Client: The target is a secretion protein from Chryseobacterium: MKKILTLLGLAAFSLGYSQGGTLILNNYSQYDFKGFIIANNFAGGCYPYISSNNPDMVTVPANSHIGNGNALIYTNYRDQYTSSLYPMTEWHVSTSSAPGIPRLWNHPAVMPGGVLSNNTKWATTKFVMYYPGTTTLAPDNFNGAITLAGNSTCYSASDSMMSSTGNNSAEIFTLSSGGTTYTYIQLY

The starting binder is a nanobody: EVQLVESGGGLVQPGGSLTLSCAASGSVFGILIMAWYRQAPGKKRELVAEIHVLGSADYMDSVKGRFTISRDNAKNSVYLQMNSLRAEDTAVYYCAAFQHLPRGRKELHWGQGTLVTVSS

Predicted starting complex, target first:
Amino acid sequence: MKKILTLLGLAAFSLGYSQGGTLILNNYSQYDFKGFIIANNFAGGCYPYISSNNPDMVTVPANSHIGNGNALIYTNYRDQYTSSLYPMTEWHVSTSSAPGIPRLWNHPAVMPGGVLSNNTKWATTKFVMYYPGTTTLAPDNFNGAITLAGNSTCYSASDSMMSSTGNNSAEIFTLSSGGTTYTYIQLY
Amino acid sequence: EVQLVESGGGLVQPGGSLTLSCAASGSVFGILIMAWYRQAPGKKRELVAEIHVLGSADYMDSVKGRFTISRDNAKNSVYLQMNSLRAEDTAVYYCAAFQHLPRGRKELHWGQGTLVTVSS
């Protein structure tokens, strides 16, 4: 009885640590997304700064989205390792302008309640797009960086971009629902 | 275009239960929130419950603890389980979908409604 109530209290307390919220990346486009997923502290001089730092970029294949169960979803820096389609073994972490260091997905700083979980928000992606299953770049300069509007002082990019022909685009935005903030990256 | 089709309305006695269903079809990408609204005769349409694509939900105060909204993303469907129904829950219930489209466009779609009558 007491242990069950304590766990319920800890679960409610853990929900309070989702300051940066959940990241959802929907790739609605016909091209494979490859990119870095970036979180940072908007208010404290842009640090801590965290990038997905697996030797390979995160790959989200063409037409991978919430509607077909293939969206990239990161609730925090570790939850996706154990159950995600897009597991992340390592994060590259900078706490200042000095060169960053790698942290494993299970490092205390990235765990719920850790300094990175408490002080960062999902904010930015830098990406390239490829014809599906290849290393041939998508046409029309469908690549770049996008960052949340509130993060523009920390990362020089717009919250949207469009390929040179306008046939493809990307955007990043937030949505709050049920006490949770969701950061969306949408590729079109 | 998005089409929303509700079902499950009917006549029920006070204290009874009903489950409403709504299926979305057409260009359903970008539907991030689905919701149930209701409109009683002579009253404005009011939000009953809404649910995010990952399951977080909000409820109007008068239905908390009695109604549960749920969502099946594979079927593009939203459900409203209504328990402990009261006469004041009598209304036409409308499904709504909030869609985020490219270039920041936002669209709100409505179903045609399903009547729920709570009466002895």

Consultant: The structures and the effect of each change are inferred from computational predictions, not measured.

Client: True or false: the binder's L32Y variant is predicted to bind less tightly than the starting design.

Consultant: True, and the predicted loss is large, so the starting design stays. Binder Leu32, in CDR1, rests against the target's Phe173, Leu175 and Tyr184. The variant cannot be placed reliably; a bulkier, polar-tipped ring may fit this hydrophobic patch poorly.

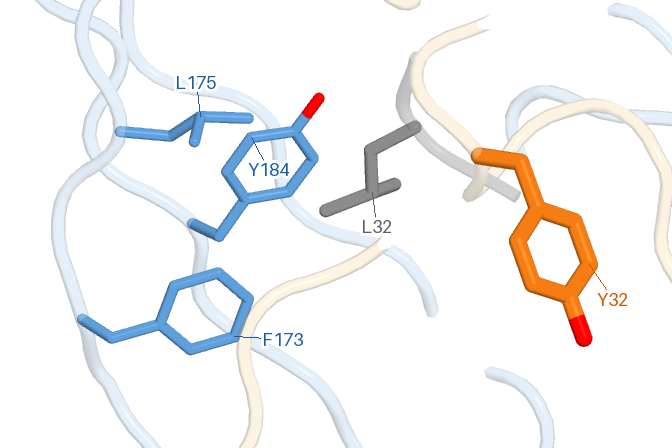
L32Y is laid onto the earlier pose, with the old side chain gray, the new one orange, and target Phe173, Leu175 and Tyr184 blue. These views use one predicted model apiece and draw its polar contacts as dashes; the description keeps to bonds found in a majority of the models.

Client: Describe how the variant with L101I and P102L binds compared with the starting design.

Consultant: It is predicted to bind more weakly. In the binder's CDR3, Leu101 only grazes target Glu171 and Tyr188, while Pro102 lies against that tyrosine. Losing proline's rigidity could loosen the loop, but no dependable pose emerges, and neither change is isolated.

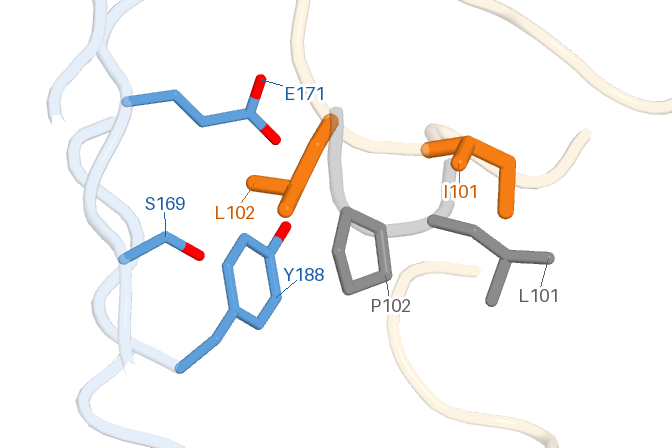
L101I and P102L appear beside target Ser169, Glu171 and Tyr188.

Client: Would L54V with P102L be predicted to bind less well?

Consultant: Yes, weaker binding is predicted. Binder Leu54, in CDR2, nestles among target Ile24, Ile66, Ile73 and Tyr182. Valine may be too short for that cluster, though the pose is uncertain and the binder also loses Pro102.

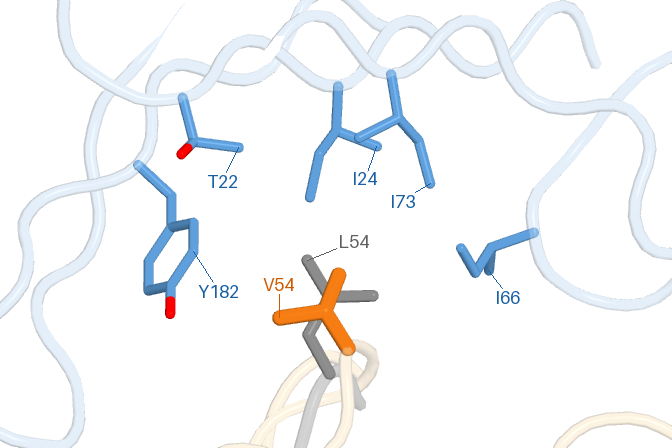
L54V is shown among target Ile24, Ile66, Ile73 and Tyr182.

Client: True or false: combining F29L, L32I and L101F weakens predicted binding.

Consultant: True, greatly. The binder gives up Phe29's ring against target Tyr28 and Tyr188, alters the branching at position 32 and adds bulk at 101. Without a trustworthy pose, the cause stays open.

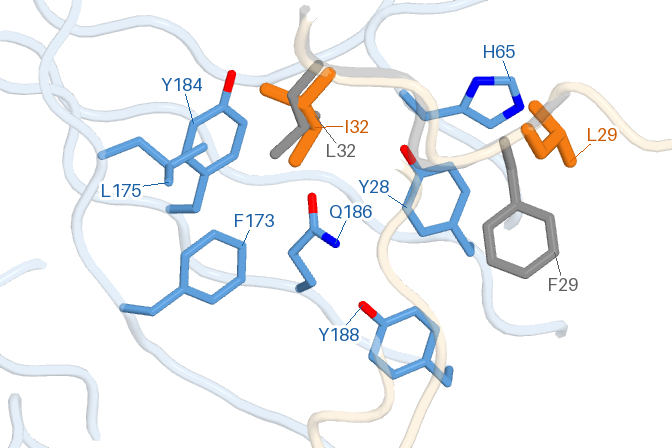
F29L and L32I appear with target Tyr28, Phe173, Leu175 and Tyr188.

Client: How does a variant with L32T, H100F and P102N compare?

Consultant: It is expected to bind far more weakly, and its placement is unresolved. Binder His100 hydrogen-bonds to target Glu171 and touches Phe173. Phenylalanine cannot make that bond, while threonine and asparagine put polar groups where nonpolar side chains meet the target. Any of these could contribute.

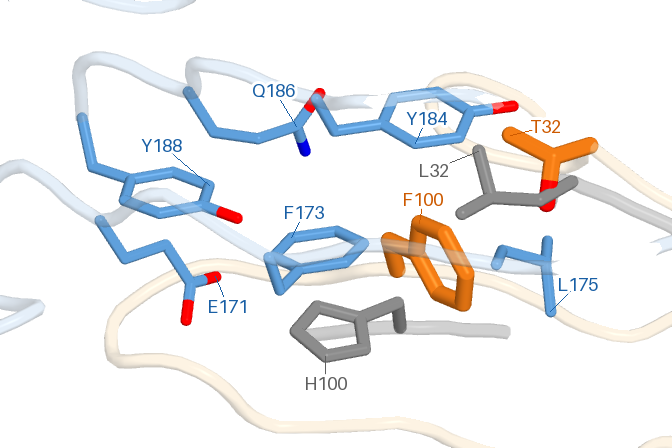
H100F and L32T are shown near target Glu171, Phe173, Leu175 and Tyr184.

Client: Would the variant with F29L, L54W and A57T be expected to bind less well?

Consultant: Yes, much weaker binding is expected, with no reliable pose. Tryptophan might crowd the cluster around binder Leu54, but the binder also loses Phe29 and alters Ala57, which just brushes target Gly178.

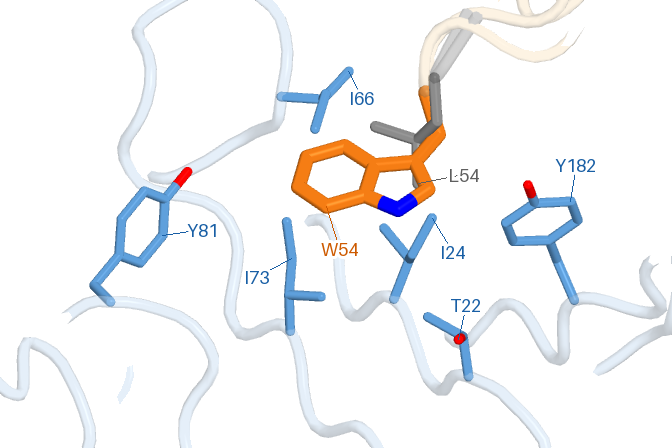
L54W appears among target Ile24, Ile66, Ile73 and Tyr182.

Client: True or false: the variant with H52Q, H100K and P102W is predicted to bind less tightly than the starting design.

Consultant: False; it is predicted to bind far more tightly and becomes the best design so far. Binder Gln52 keeps histidine's contacts with target Ser177, Tyr182 and Tyr184, and adds a hydrogen bond to the Thr180 backbone. Binder Lys100 forms a salt bridge with target Glu171, and binder Trp102 takes proline's place against target Tyr188. The pose shifts, bringing binder Val53 against target Tyr184. This step alone cannot divide the credit.

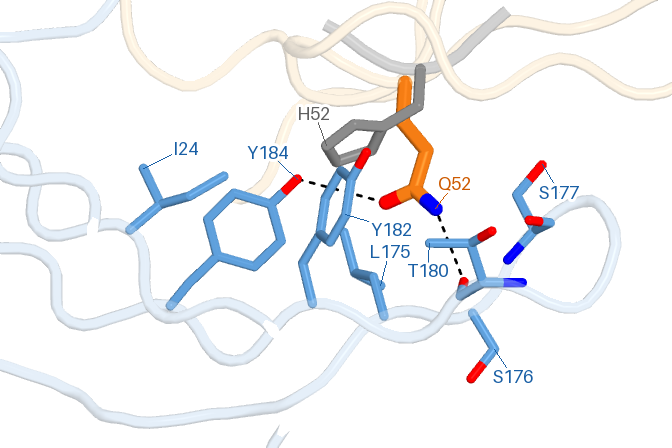
H52Q is shown with target Ser177, Thr180, Tyr182 and Tyr184.

Client: Describe how L32Y binds on this new background.

Consultant: It is predicted to bind far more weakly than the best design so far. Binder Leu32 still meets target Phe173, Leu175 and Tyr184, and tyrosine again leaves the pose uncertain. The repeat suggests that this patch has little room for it.

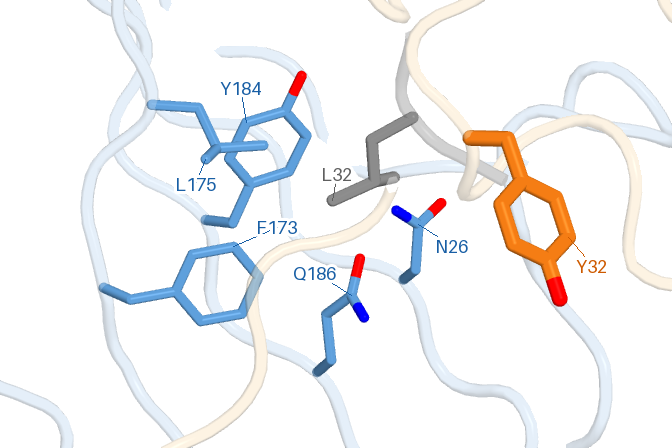
L32Y is overlaid on the earlier pose beside target Phe173, Leu175 and Tyr184.

Client: Is weaker binding expected from Q52Y, F98L and K100M?

Consultant: Yes, much weaker binding is predicted. Methionine lacks the charge to pair with target Glu171, tyrosine replaces binder Gln52's hydrogen-bonding amide, and binder Phe98's ring no longer covers target Leu175. With no settled pose, these remain possible causes.

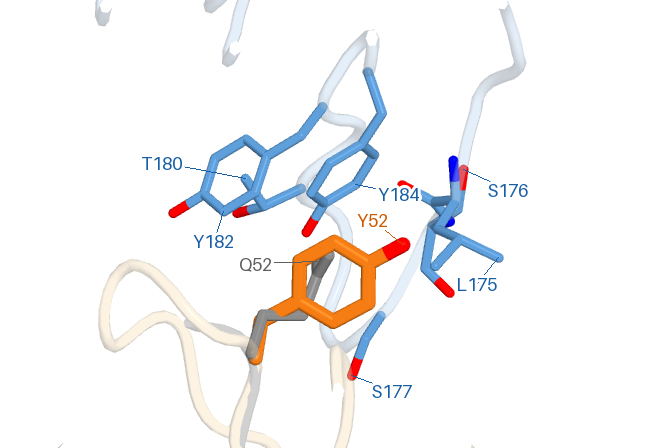
Q52Y is laid onto the earlier pose near target Ser177, Thr180, Tyr182 and Tyr184.

Client: True or false: L54I, S56Y and L101K together loosen predicted binding.

Consultant: True, by a wide margin. Binder Ser56 hydrogen-bonds to target Thr180, where tyrosine may be too large, and isoleucine reshapes the side chain facing target Ile24 and Ile73. The pose is unreliable, and the added lysine could matter too.

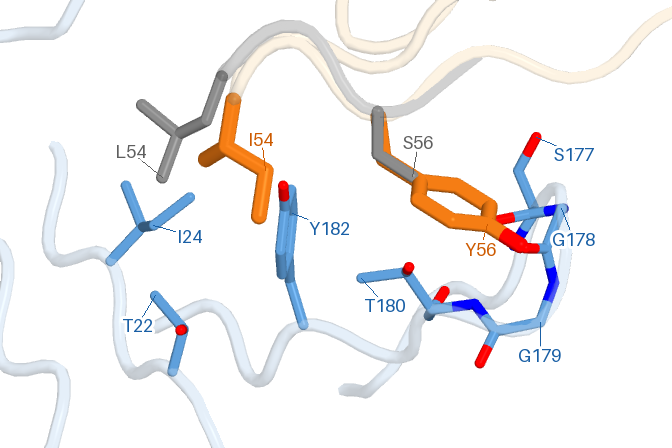
L54I and S56Y are overlaid on the earlier pose with target Ile24, Thr180 and Tyr182.

Client: Describe how F29N with K100H compares with the best design so far.

Consultant: It is predicted to bind more tightly, and both changes carry forward. Binder Asn29 keeps contact with target Tyr28 but leaves Tyr188. The restored binder His100 forgoes the salt bridge, lies against target Phe173 and Leu175, and uses its own backbone to hydrogen-bond with target Tyr188. As the pose shifts, binder Gln52 gains hydrogen bonds to target Ser177 and the Leu175 backbone. The salt bridge thus seems dispensable, though neither change can be credited alone.

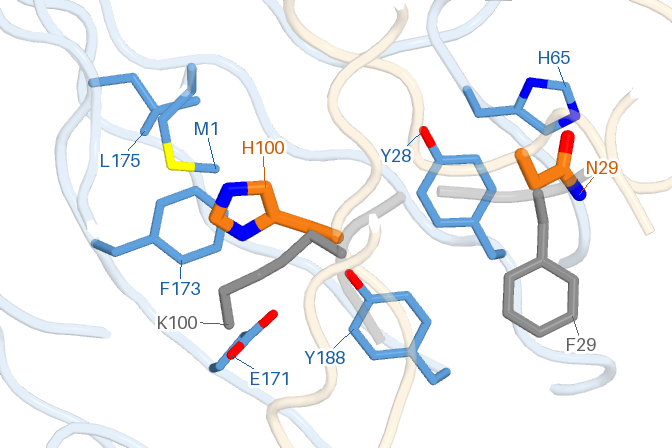
F29N and K100H appear with target Tyr28, Glu171, Phe173, Leu175 and Tyr188.

Client: Would the Q52H variant be expected to bind less well?

Consultant: Yes, far weaker binding is expected, so Gln52 stays. Histidine keeps the hydrogen bond to target Tyr184 but loses those to Ser177 and the Leu175 backbone. The binder shifts, and contacts gained elsewhere evidently do not compensate. This step isolates position 52, suggesting that glutamine's flexible amide, both donor and acceptor, reaches partners that the ring cannot.

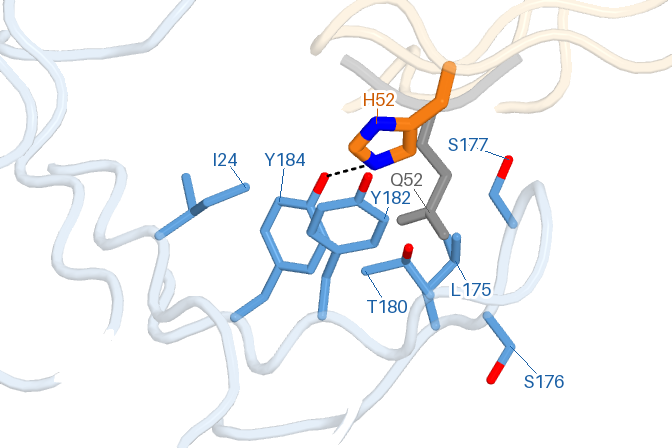
Q52H is shown beside target Leu175, Ser177, Tyr182 and Tyr184.

Client: True or false: the variant with Q52E, S56V and R103S is predicted to bind less tightly.

Consultant: True; predicted binding falls sharply, with no dependable pose. Glutamate lacks glutamine's hydrogen-bond donor, and valine removes a hydroxyl near target Ser177. Binder Arg103, which touches target Met162 and bonds to the Gly166 backbone, becomes much shorter. Each loss might play a part.

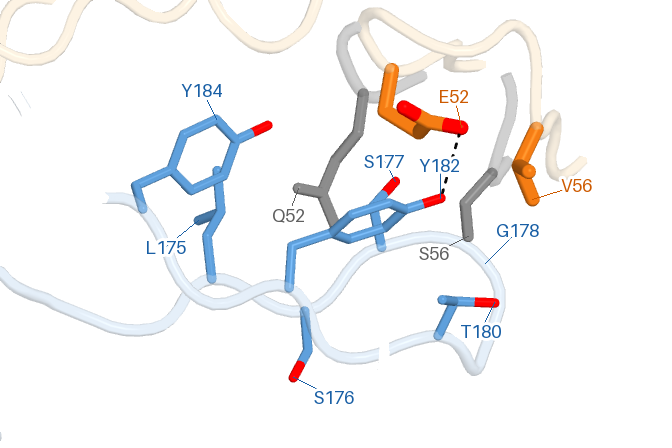
Q52E and S56V appear near target Leu175, Ser177, Thr180 and Tyr182.

Client: How does the combination of Q52I, L54F and S56D compare?

Consultant: It is modelled as binding far more weakly and cannot be placed with confidence. Isoleucine cannot reproduce binder Gln52's side-chain hydrogen bonds, phenylalanine adds bulk by target Ile24 and Ile73, and aspartate brings charge near target Ser177. Their separate effects are unknown.

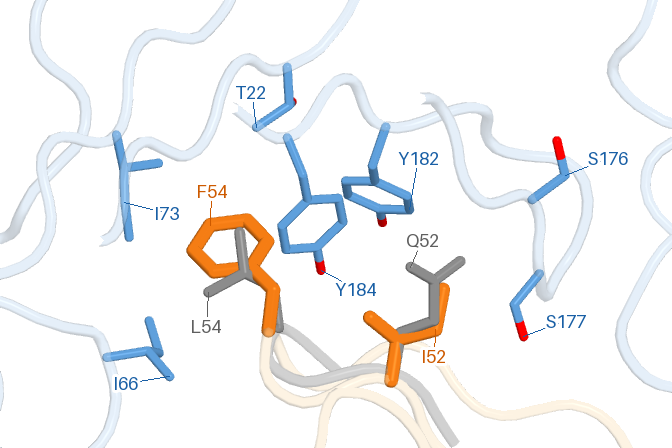
Q52I and L54F are shown with target Ile73, Ser177, Tyr182 and Tyr184.

Client: Would the W102P variant be predicted to bind less well?

Consultant: No; better binding is predicted, and this becomes the best design so far. Both residues rest on target Tyr188, so the contacts do not explain the gain. Proline may steady CDR3 by restricting its backbone. A change that arrives within a favorable combination, as this tryptophan does, need not be the best choice itself.

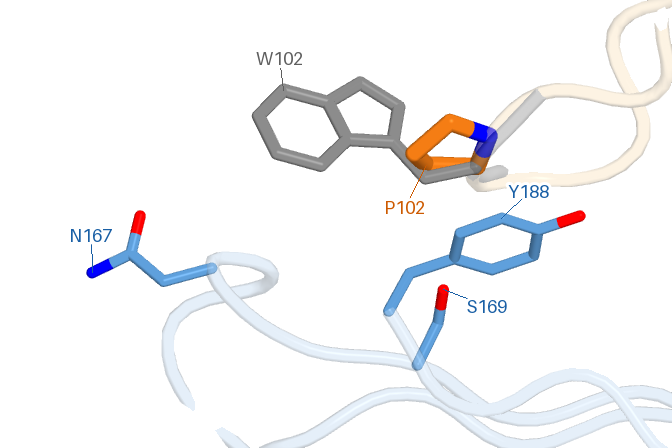
W102P appears beside target Asn167, Ser169 and Tyr188.

Client: True or false: L54T, A57L and P102L together reduce predicted binding.

Consultant: True. Binder Thr54 still touches target Tyr182 but loses Ile24 and Ile73, while binder position 57 stays peripheral. Binder Leu102 adds contacts with target Asn167, Asn168 and Ser169, yet binder Gln52 loses its bond to the target's Leu175 backbone. The new contacts apparently fail to offset the losses around CDR2.

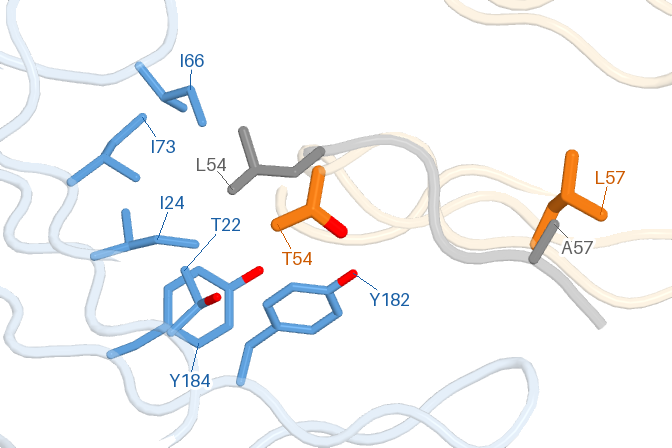
L54T and A57L are shown with target Ile24, Ile73 and Tyr182.

Client: Describe how V53F binds compared with the best design so far.

Consultant: It is predicted to bind much more weakly. Binder Val53 touches both Ile66 and Tyr184 of the target; phenylalanine keeps only Ile66, and the binder's framework Asn73 loses contact with that isoleucine. The ring probably fits poorly where compact valine bridges the two.

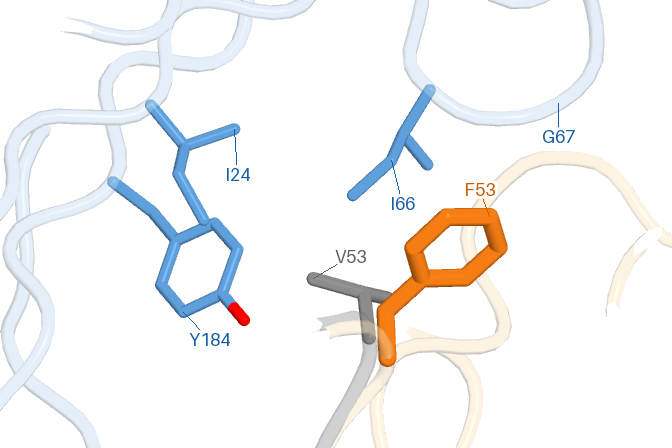
V53F appears near target Ile24, Ile66, Gly67 and Tyr184.

Client: Which design is best overall?

Consultant: The one from the W102P step, predicted to bind far better than the start. Positions 100 and 102 have reverted, leaving only F29N and H52Q: EVQLVESGGGLVQPGGSLTLSCAASGSVNGILIMAWYRQAPGKKRELVAEIQVLGSADYMDSVKGRFTISRDNAKNSVYLQMNSLRAEDTAVYYCAAFQHLPRGRKELHWGQGTLVTVSS

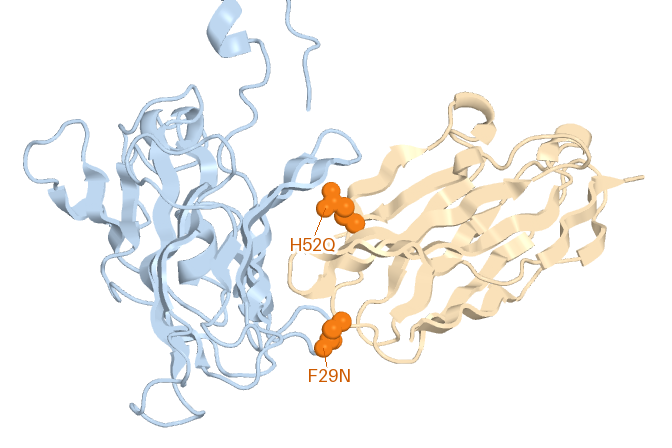
The final complex shows the target in pale blue and the binder in pale orange, with the F29N and H52Q side chains as orange spheres.

Client: What does this target want from a binder?

Consultant: The predictions favor modestly sized hydrophobic side chains around a hydrogen-bonding glutamine. Single changes support binder Gln52 for target Ser177, Tyr184 and the Leu175 backbone; binder Leu32 for target Phe173, Leu175 and Tyr184; binder Val53 for target Ile66 and Tyr184; and binder Pro102 for target Tyr188.

Combined changes give less certain support to binder Leu54 against target Ile24, Ile73 and Tyr182, a small polar Ser56 beside target Ser177, His100 on target Phe173, and Asn29 by target Tyr28.

The predictions argue against tyrosine at binder position 32, histidine at 52, phenylalanine at 53 and, less strongly, tryptophan at 102. Every combination that replaces Leu54 or Ser56 also fares worse. Overall, the predictions favor close fit and preserved CDR2 hydrogen bonds over added bulk.